# Side-chain swaps in an antibody Fv against a rhodanese domain-containing protein

The target is a rhodanese domain-containing protein from the Terrabacteria group: MKSISIKDYNSNMGTLIDIEDAITYNKSHATGAINIPYQKLIYNFKNYLNPNERYYIYCHGGVKSRRAVSILEIYKYDVTQVLL

The starting Fv, with heavy (HC) and light (LC) chains each numbered sequentially: VH: QVQLVQSGAEVKKPGSSVKVSCKASGGRARHRHIGWVRQAPGQGLEWVGSVQPIVLEANYARKFQGRVTITADKSSNIAYMELTSLRFEDTAVYYCARIVFVFKFKFTKNSPIVMDVWGQGTTVTVSS VL: QSALTQPPSASGSPGQSVTISCTGTYNDDDGSNPVSWYQQHAGKVPKLMIFEVSKRPSGVPDRFSGSKSGNTASLTVSGLQAEDEADYYCSSSVNGVNSAVFGGGTKLTVL

A model of the two together, with the target as the first chain:
Amino acid sequence: MKSISIKDYNSNMGTLIDIEDAITYNKSHATGAINIPYQKLIYNFKNYLNPNERYYIYCHGGVKSRRAVSILEIYKYDVTQVLL
Amino acid sequence: QVQLVQSGAEVKKPGSSVKVSCKASGGRARHRHIGWVRQAPGQGLEWVGSVQPIVLEANYARKFQGRVTITADKSSNIAYMELTSLRFEDTAVYYCARIVFVFKFKFTKNSPIVMDVWGQGTTVTVSS
Amino acid sequence: QSALTQPPSASGSPGQSVTISCTGTYNDDDGSNPVSWYQQHAGKVPKLMIFEVSKRPSGVPDRFSGSKSGNTASLTVSGLQAEDEADYYCSSSVNGVNSAVFGGGTKLTVL
């Protein structure tokens, strides 16, 4: 399972995804992050993600993003957890 | 490197609609977050709106709310801007541009918009 | 939508410095300064010259510089050259909304 520190992320690496709910995201989120709440992502990842593209996934506590990356790697997506 | 190629010039009558396309090539999909800017003859640049291609979330300038629809087709890497109920003052060059973000290690309520690659422009002329 | 005010024109002689102002900008709640500057030659597409107040994209000469003080951002062109004759637009985000607004533009003339 791939992970990096947020300090090592930059916008040229791939799309940054915040998987908190919309309310939490709208209060505050990492600059440049898009919002796909955890449940929407896990149940609809084929609608959001392209297997040939890179994605960087975070949440505030790290638990949801670890689970999301673990699941999506099983489906052969190029995903990396971002640790805050 | 990302390149943006727009559809050709259009001549339209008042009250009709126009749909301009913008095909992105090169780069990764995230480099295809497309914004739309217009410029009337002899006038300045004016923001129209944007669409995020992954979540298909659109954002429109208030002036265009209700008349503009901005969409993206993920499979073809084409973004579209459709403007309805055309008026003479909608005569302009319509540009698409790639929106990029310069990431900093911080949290914010919004993300700054920067447009680093521009399409060639599509001239829309509204005349009777 | 917030208005950004630029002077309609500016001029200078070759080798001089010219500063173009953009008033009506301000920091977001988190203190960021999201001001960009675009250059447009007659009949051409706009080109990004400055982003995040003072950063230059690759390929933009260092004689183009940006700064911000309070609600006013500035673009300074030093060592003015004939090819700098163009229209210049500032752009900023609206606080709390992920969108852009442009200033009215400044026509820079090289005398």

Every structure here is computed and every binding outcome is a prediction drawn from those models, with nothing measured.

## CDR-H3 and the target's His29 loop

The first mutant is HC Phe107Gln. In the template, initially the starting design, this ring nestles among target Ser28, His29, Ala30, Tyr58, His60 and Leu84. The mutant is predicted to associate far less readily. It has no reliable docked structure, which suggests that a flexible polar amide cannot replace the ring in this pocket.

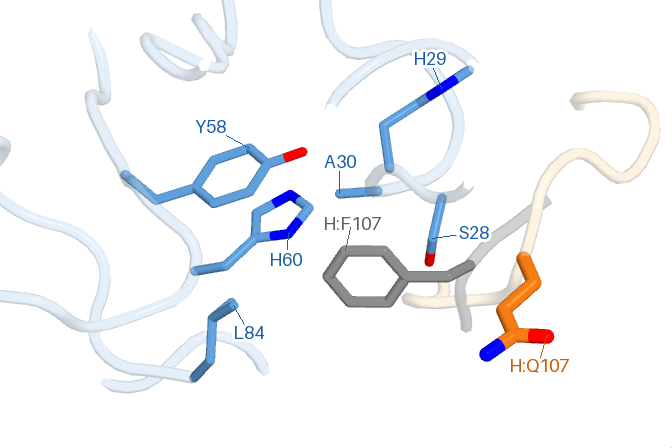
HC Phe107Gln near target His29, Tyr58 and Leu84, with the old side chain gray, the new one orange and target residues blue. Here and below, any dashes link polar atoms that lie close in one sampled model; the description keeps to bonds found in a majority of the models.

Next comes HC Ala29Ser + Phe103Ile + Lys106Gly + Phe107Leu. HC Ala29 has no lasting contact, Phe103 rests on target Thr31, Lys106 pairs backbones with it, and Phe107 fills its pocket. Predicted binding is down against the template. HC Ile103 meets target Tyr9, Gly106 loses the backbone pairing, and Leu107 keeps only target Ser28, His29 and His60. An underfilled pocket and a floppier loop could both contribute.

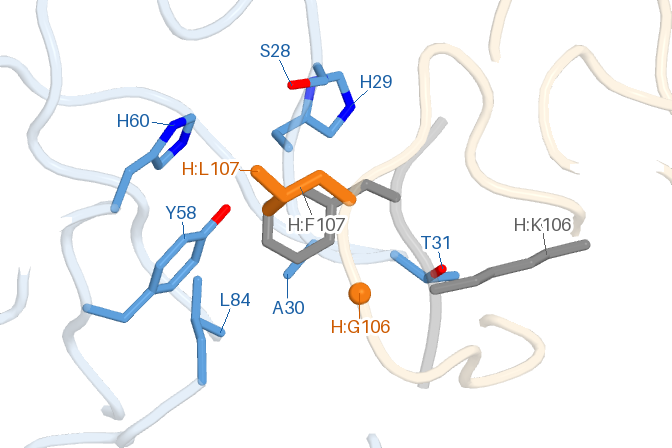
HC Phe107Leu and Lys106Gly with target His29, Thr31 and Tyr58.

In HC Arg28Thr + Arg30Asn + Phe105Tyr + Pro112Tyr, Arg28 starts out free, Arg30 hydrogen-bonds to the target Asn12 backbone, Phe105 leans on target Ile6, and Pro112 grazes target Thr31. The predicted outcome is a loss of affinity. HC Asn30 shifts to target Glu53 and Arg54, and Tyr105 adds target Lys7. However, HC Lys106 and Thr108 lose their hold on target Thr31, which may outweigh those gains.

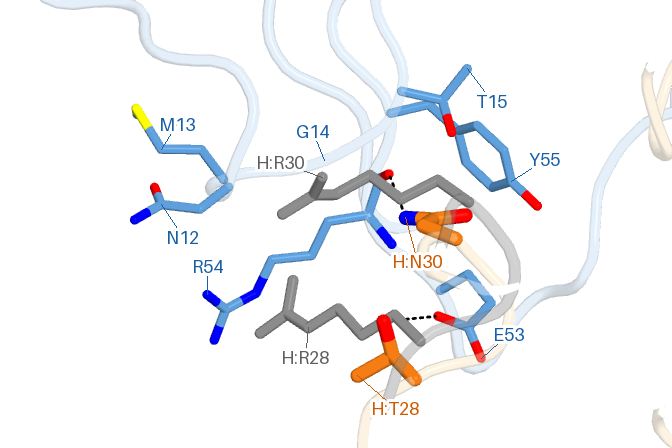
HC Arg30Asn and Arg28Thr with target Asn12, Glu53 and Arg54.

HC Ser111Ile replaces a hydroxyl that bonds to the target Gly32 backbone. What happens to predicted binding is that it drops sharply. No dependable pose emerges. Isoleucine cannot make that bond, and its branched bulk probably crowds the loop.

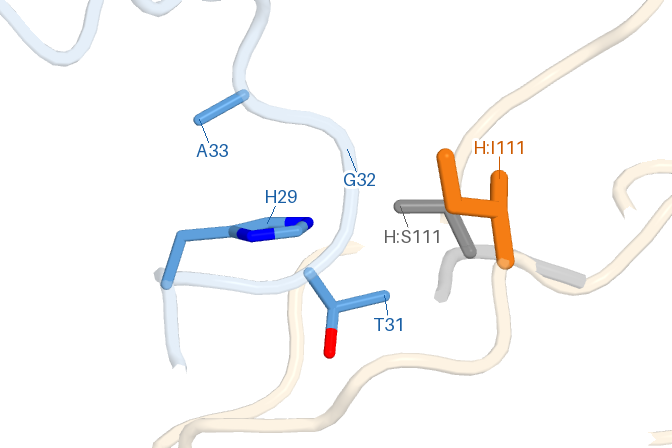
HC Ser111Ile with target His29, Thr31 and Gly32.

## The Ser11 side and the neighboring CDRs

Now take HC Phe101His + Val102Pro + Phe105Thr. Phe101 covers target Gly32 and bonds through its backbone to target Ser11, Val102 brushes target Thr31, and Phe105 sits on target Ile6. This mutant is predicted to engage more tightly and becomes the template. HC His101 stays on target Gly32, Pro102 takes over the bond to target Ser11, and Thr105 meets target Tyr9. Proline may steady the loop, though no swap is isolated.

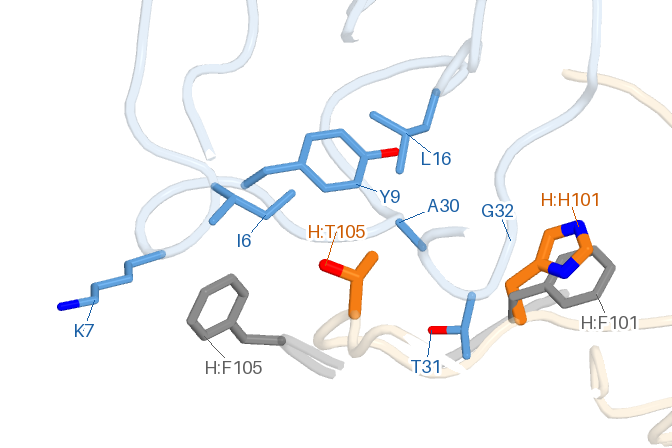
HC Phe105Thr and Phe101His with target Ile6, Tyr9 and Gly32.

HC Leu56Gly + Phe103Ile + LC Val97His changes two noncontacting residues along with HC Phe103, which now lies against target Asn10 and Asn12 and pairs backbones with target Ser11. With these swaps applied, binding is expected to go down. HC Ile103 moves to target Thr31, while the other two stay clear. Leaving target Ser11 may be the cost, but any of the swaps could cause that shift.

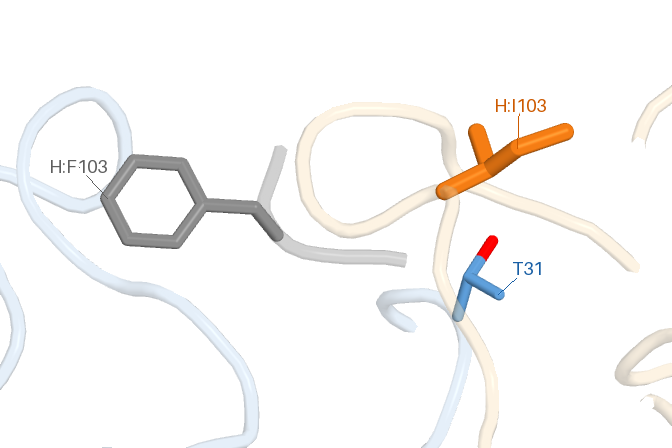
HC Phe103Ile near target Thr31, with the old binder laid onto the new pose.

In HC Arg28Tyr + His33Met + Val114Tyr + LC Val97His, none of the outgoing residues holds the target steadily. The mutant is predicted to associate more readily, so it is the new template. HC Tyr28 lies over target Met13 and Gly14 and bonds to the latter's backbone, while LC His97 skims target Tyr25. HC Met33 and Tyr114 make no lasting contact, but the backbones of HC Pro102 and Lys104 gain bonds to target Thr31. Both new contacts and loop reshaping could matter.

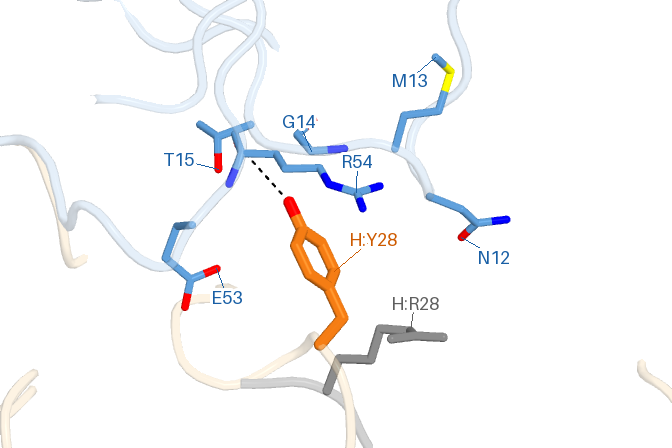
HC Arg28Tyr with target Met13, Gly14 and Thr15.

HC Tyr28Asn + Arg30Pro + Arg32Tyr + Ser111Ala alters that tyrosine and three light touches: HC Arg30 on target Glu53, Arg32 on target Ser11 and Asn12, and Ser111 on target Tyr25 and His29. Modeled binding is far down on the template. HC Pro30 reaches target Gly14, but the other three new residues hold nothing. Losing the ring, the hydroxyl or the arginines could each hurt.

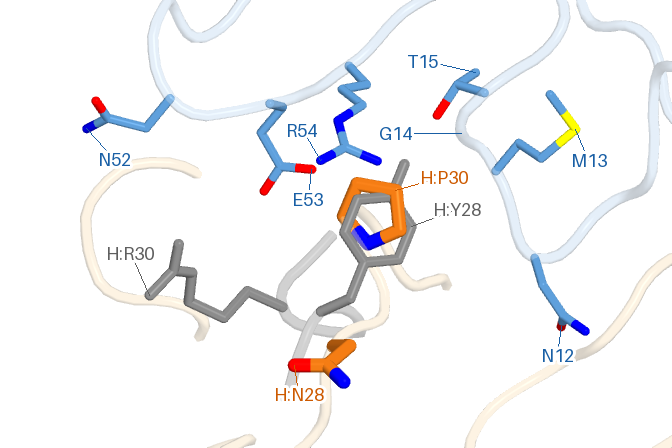
HC Tyr28Asn and Arg30Pro with target Met13, Gly14 and Glu53.

## CDR-H3 along target Ile6, Ser11 and Thr31

Before HC Val100Gly + Phe103Ile + Lys104Thr, Val100 grazes target Ser11, Phe103 sits among target Ile6, Tyr9 and Leu16, and the Lys104 backbone bonds to target Thr31. The prediction is a loss of affinity. HC Gly100 and Ile103 are out of contact, Thr104 only skims target Thr31, and Phe107 loses target Ser28 and His60. The loop seems to settle differently, loosening the pocket.

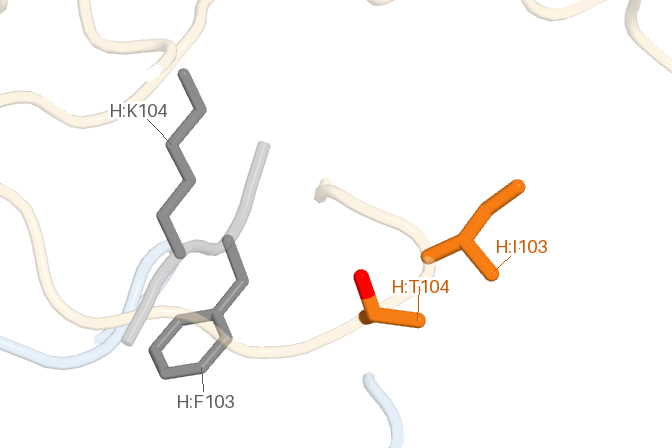
HC Phe103Ile and Lys104Thr, with the old binder laid onto the new pose and no target residue close enough to draw.

The next mutant is HC Tyr28Lys + Thr108Ile + Ser111Val. Tyr28 covers target Met13 and Gly14, Thr108 pairs backbones with target His29 and touches target Thr31, and Ser111 brushes target Tyr25 and His29. Predicted binding falls steeply. HC Lys28 finds no partner, Ile108 keeps only the backbone pairing, and Val111 makes glancing contact. Valine resembles the isoleucine tried at HC 111, making it one suspect.

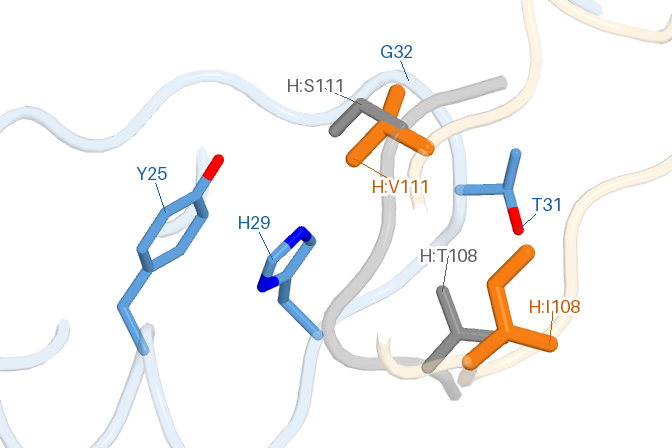
HC Thr108Ile and Ser111Val with target His29, Thr31 and Gly32.

HC Phe103Ile alone replaces the ring lying among target Ile6, Tyr9 and Leu16. This mutant is predicted to engage more tightly and is carried forward as the template. HC Ile103 rests on target Asn10 and pairs backbones with target Ser11, while HC Lys106 replaces Pro102 and Lys104 in bonding to target Thr31. Isoleucine favors an extended backbone, which may help here. Its earlier losses probably reflect the accompanying swaps or different templates. On this same template, that implicates HC Val100Gly, Lys104Thr or both.

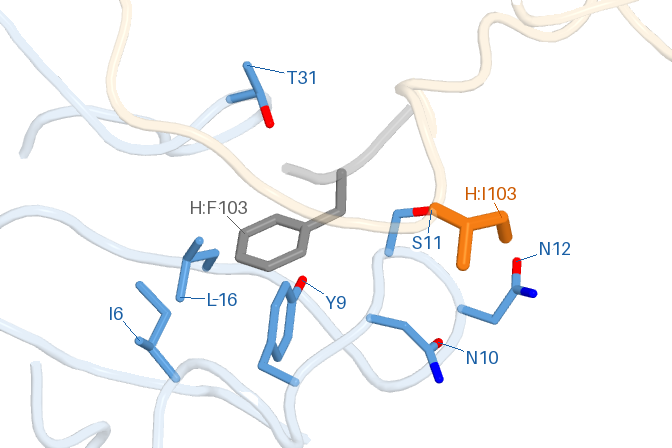
HC Phe103Ile with target Tyr9, Asn10 and Ser11.

HC Thr105Ser trims a methyl from a residue that now touches target Ile6 and Ala30 and hydrogen-bonds to target Thr31. With this swap, binding is expected to stay about flat, and the template is unchanged. HC Ser105 loses the packing but keeps a bond to the target Thr31 backbone, so the methyl looks dispensable.

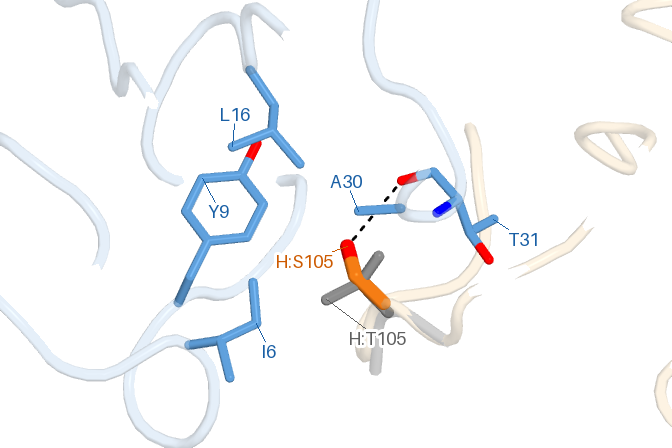
HC Thr105Ser with target Ile6, Ala30 and Thr31.

In HC Tyr28Ser + Pro102Lys + Ser111Arg, Tyr28 has by now drifted out of contact, the Pro102 backbone bonds to target Ser11, and Ser111 bonds to target His29 and Gly32. The mutant is predicted to associate far less readily. Its placement is too uncertain to read contacts from. Arginine may be too long for the serine's niche, and removing proline may loosen the loop.

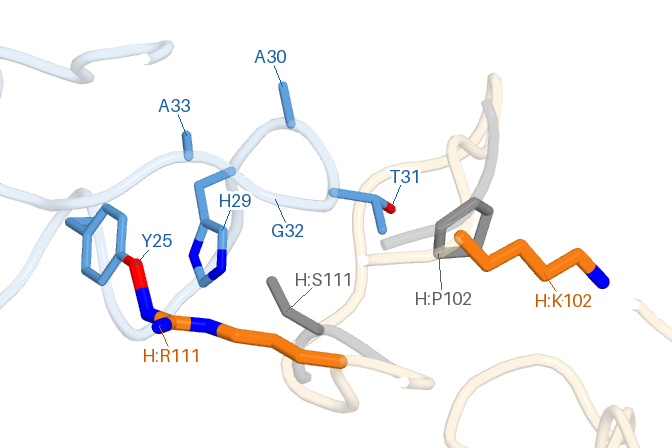
HC Ser111Arg and Pro102Lys with target His29, Thr31 and Gly32.

HC Thr105Gly + Phe107Leu + Ser111Asn changes the hydroxyl on target Thr31, the pocket ring, and the serine bonded to target His29 and Gly32. Computed binding is down relative to the template. HC Asn111 keeps those bonds and adds target Tyr25, but Gly105 merely grazes target Ile6, and Leu107 holds only target His29 and Ala30. The latter two swaps are the likelier causes.

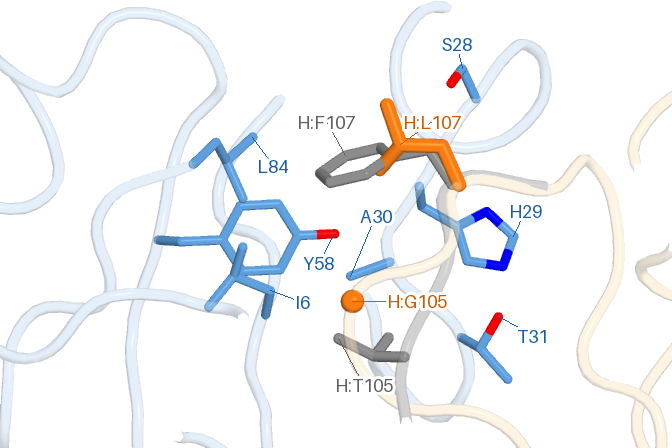
HC Phe107Leu and Thr105Gly with target Ile6, Thr31 and Tyr58.

## Across the heavy-chain loops

For HC Tyr28Phe + Arg30Tyr + Arg32Tyr, only Arg32 has a steady contact beforehand, a bond to the target Ser11 backbone. The predicted outcome is a large loss of affinity. The model cannot place this mutant with confidence. Losing that bond or crowding CDR-H1 with rings might be responsible.

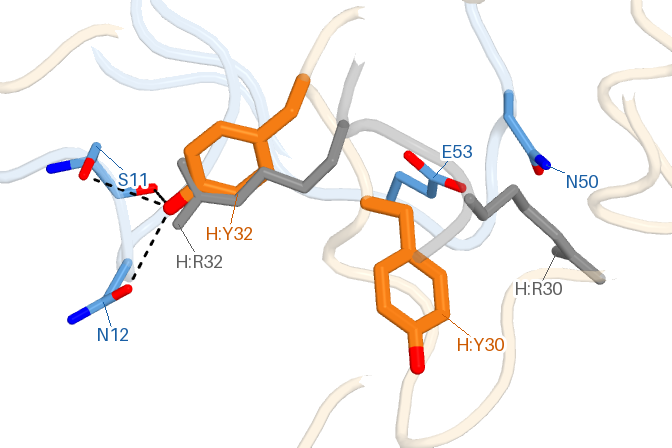
HC Arg32Tyr and Arg30Tyr with target Ser11, Asn12 and Glu53.

In HC Tyr28Ser + Gln52Tyr + Ile103Tyr + Lys109Thr, Tyr28 is free, Gln52 rests on target Ile34, Ile103 holds target Asn10 and Ser11, and Lys109 skims target Asn26, Lys27 and His29. Predicted binding goes down a long way. Yet the new residues keep those contacts, and HC Tyr103 even adds a hydrogen bond to target Asn10. HC Val55 does lose target Ile34, but the contacts hardly explain so large a drop.

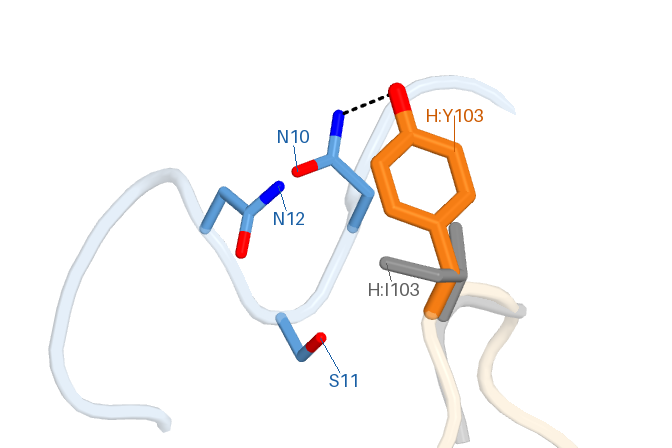
HC Ile103Tyr with target Asn10, Ser11 and Asn12.

Next is HC His101Phe + Lys104Ser + Thr105Pro + Ser111Asp. His101 contacts target Ser11 and Gly32, Lys104 bonds to the target Lys7 backbone, Thr105 to target Thr31, and Ser111 to target His29 and Gly32. The mutant is predicted to engage less tightly than the template. HC Asp111 preserves the serine's bonds, but the other three positions lose theirs, which plausibly accounts for the decline.

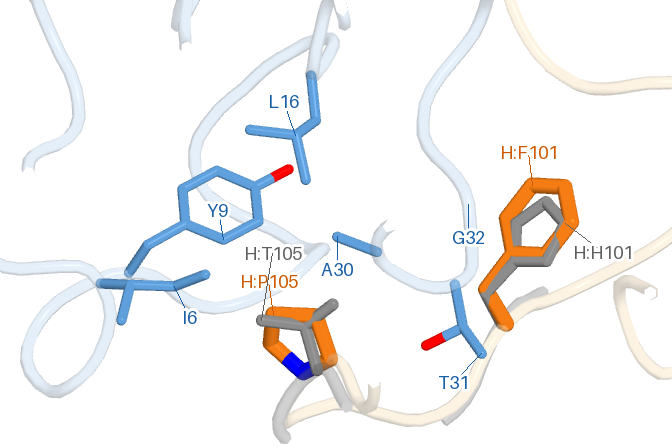
HC Thr105Pro and His101Phe with target Ile6, Thr31 and Gly32.

HC Arg32Ser + Ile103Phe + Phe107Arg + Ser111Tyr replaces two partners of target Ser11, the pocket ring, and the serine on target His29 and Gly32. With these swaps, binding is expected to plunge. No trustworthy pose results. A charge in the pocket and a ring in the serine's niche are both likely liabilities.

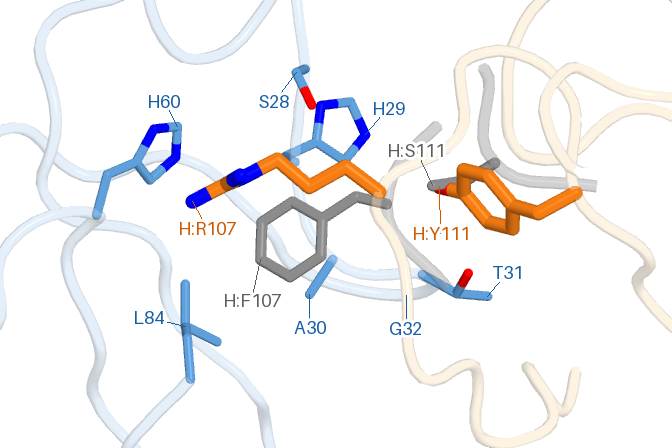
HC Phe107Arg and Ser111Tyr with target His29, Gly32 and His60.

## The whole interface

The best design carries HC Arg28Tyr + His33Met + Phe101His + Val102Pro + Phe103Ile + Phe105Thr + Val114Tyr + LC Val97His. It has a confidently modeled interface and is predicted to bind far better than the start.

Its sequence is: VH: QVQLVQSGAEVKKPGSSVKVSCKASGGYARHRMIGWVRQAPGQGLEWVGSVQPIVLEANYARKFQGRVTITADKSSNIAYMELTSLRFEDTAVYYCARIVHPIKTKFTKNSPIYMDVWGQGTTVTVSS VL: QSALTQPPSASGSPGQSVTISCTGTYNDDDGSNPVSWYQQHAGKVPKLMIFEVSKRPSGVPDRFSGSKSGNTASLTVSGLQAEDEADYYCSSSVNGHNSAVFGGGTKLTVL

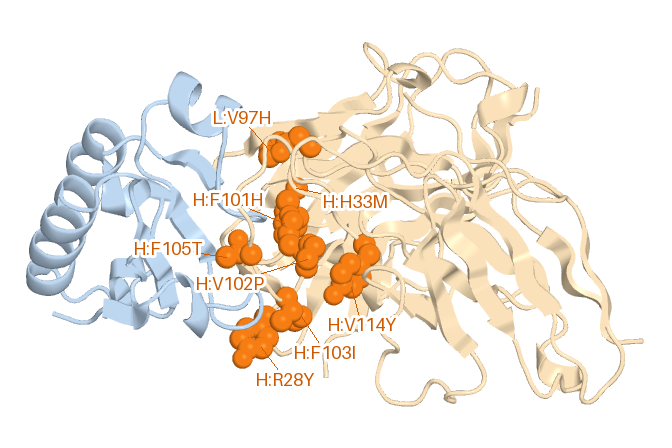
The whole final complex, with the target pale blue, the binder pale orange and side chains that differ from the start as orange spheres.

The predictions favor a CDR-H3 that lies along the target's loops, pairing HC 103 with target Ser11, HC 106 with target Thr31 and HC 108 with target His29, all backbone to backbone. At HC 103, isoleucine outperforms phenylalanine when the surrounding loop is kept. HC 105 does equally well with threonine or serine, both small hydroxyl partners for target Thr31. HC His101, Pro102 and Tyr28 arrive in improving groups, so their individual worth is uncertain.

The clearest preferences are phenylalanine at HC 107, filling the pocket by target Tyr58, His60 and Leu84, and a small polar residue at HC 111, ideally serine, for target His29 and Gly32. Around them, the models keep HC Arg32 on the target Ser11 backbone, HC Gln52, Ile54 and Val55 on the hydrophobic patch of target Ile34, Ile36 and Tyr48, and HC Lys74 on the target Asn47 backbone.

The predictions argue against polar, charged or smaller residues at HC 107 and bulky or nonpolar ones at HC 111. On weaker evidence from combined swaps, they also disfavor new glycines in CDR-H3 and replacing HC Arg32.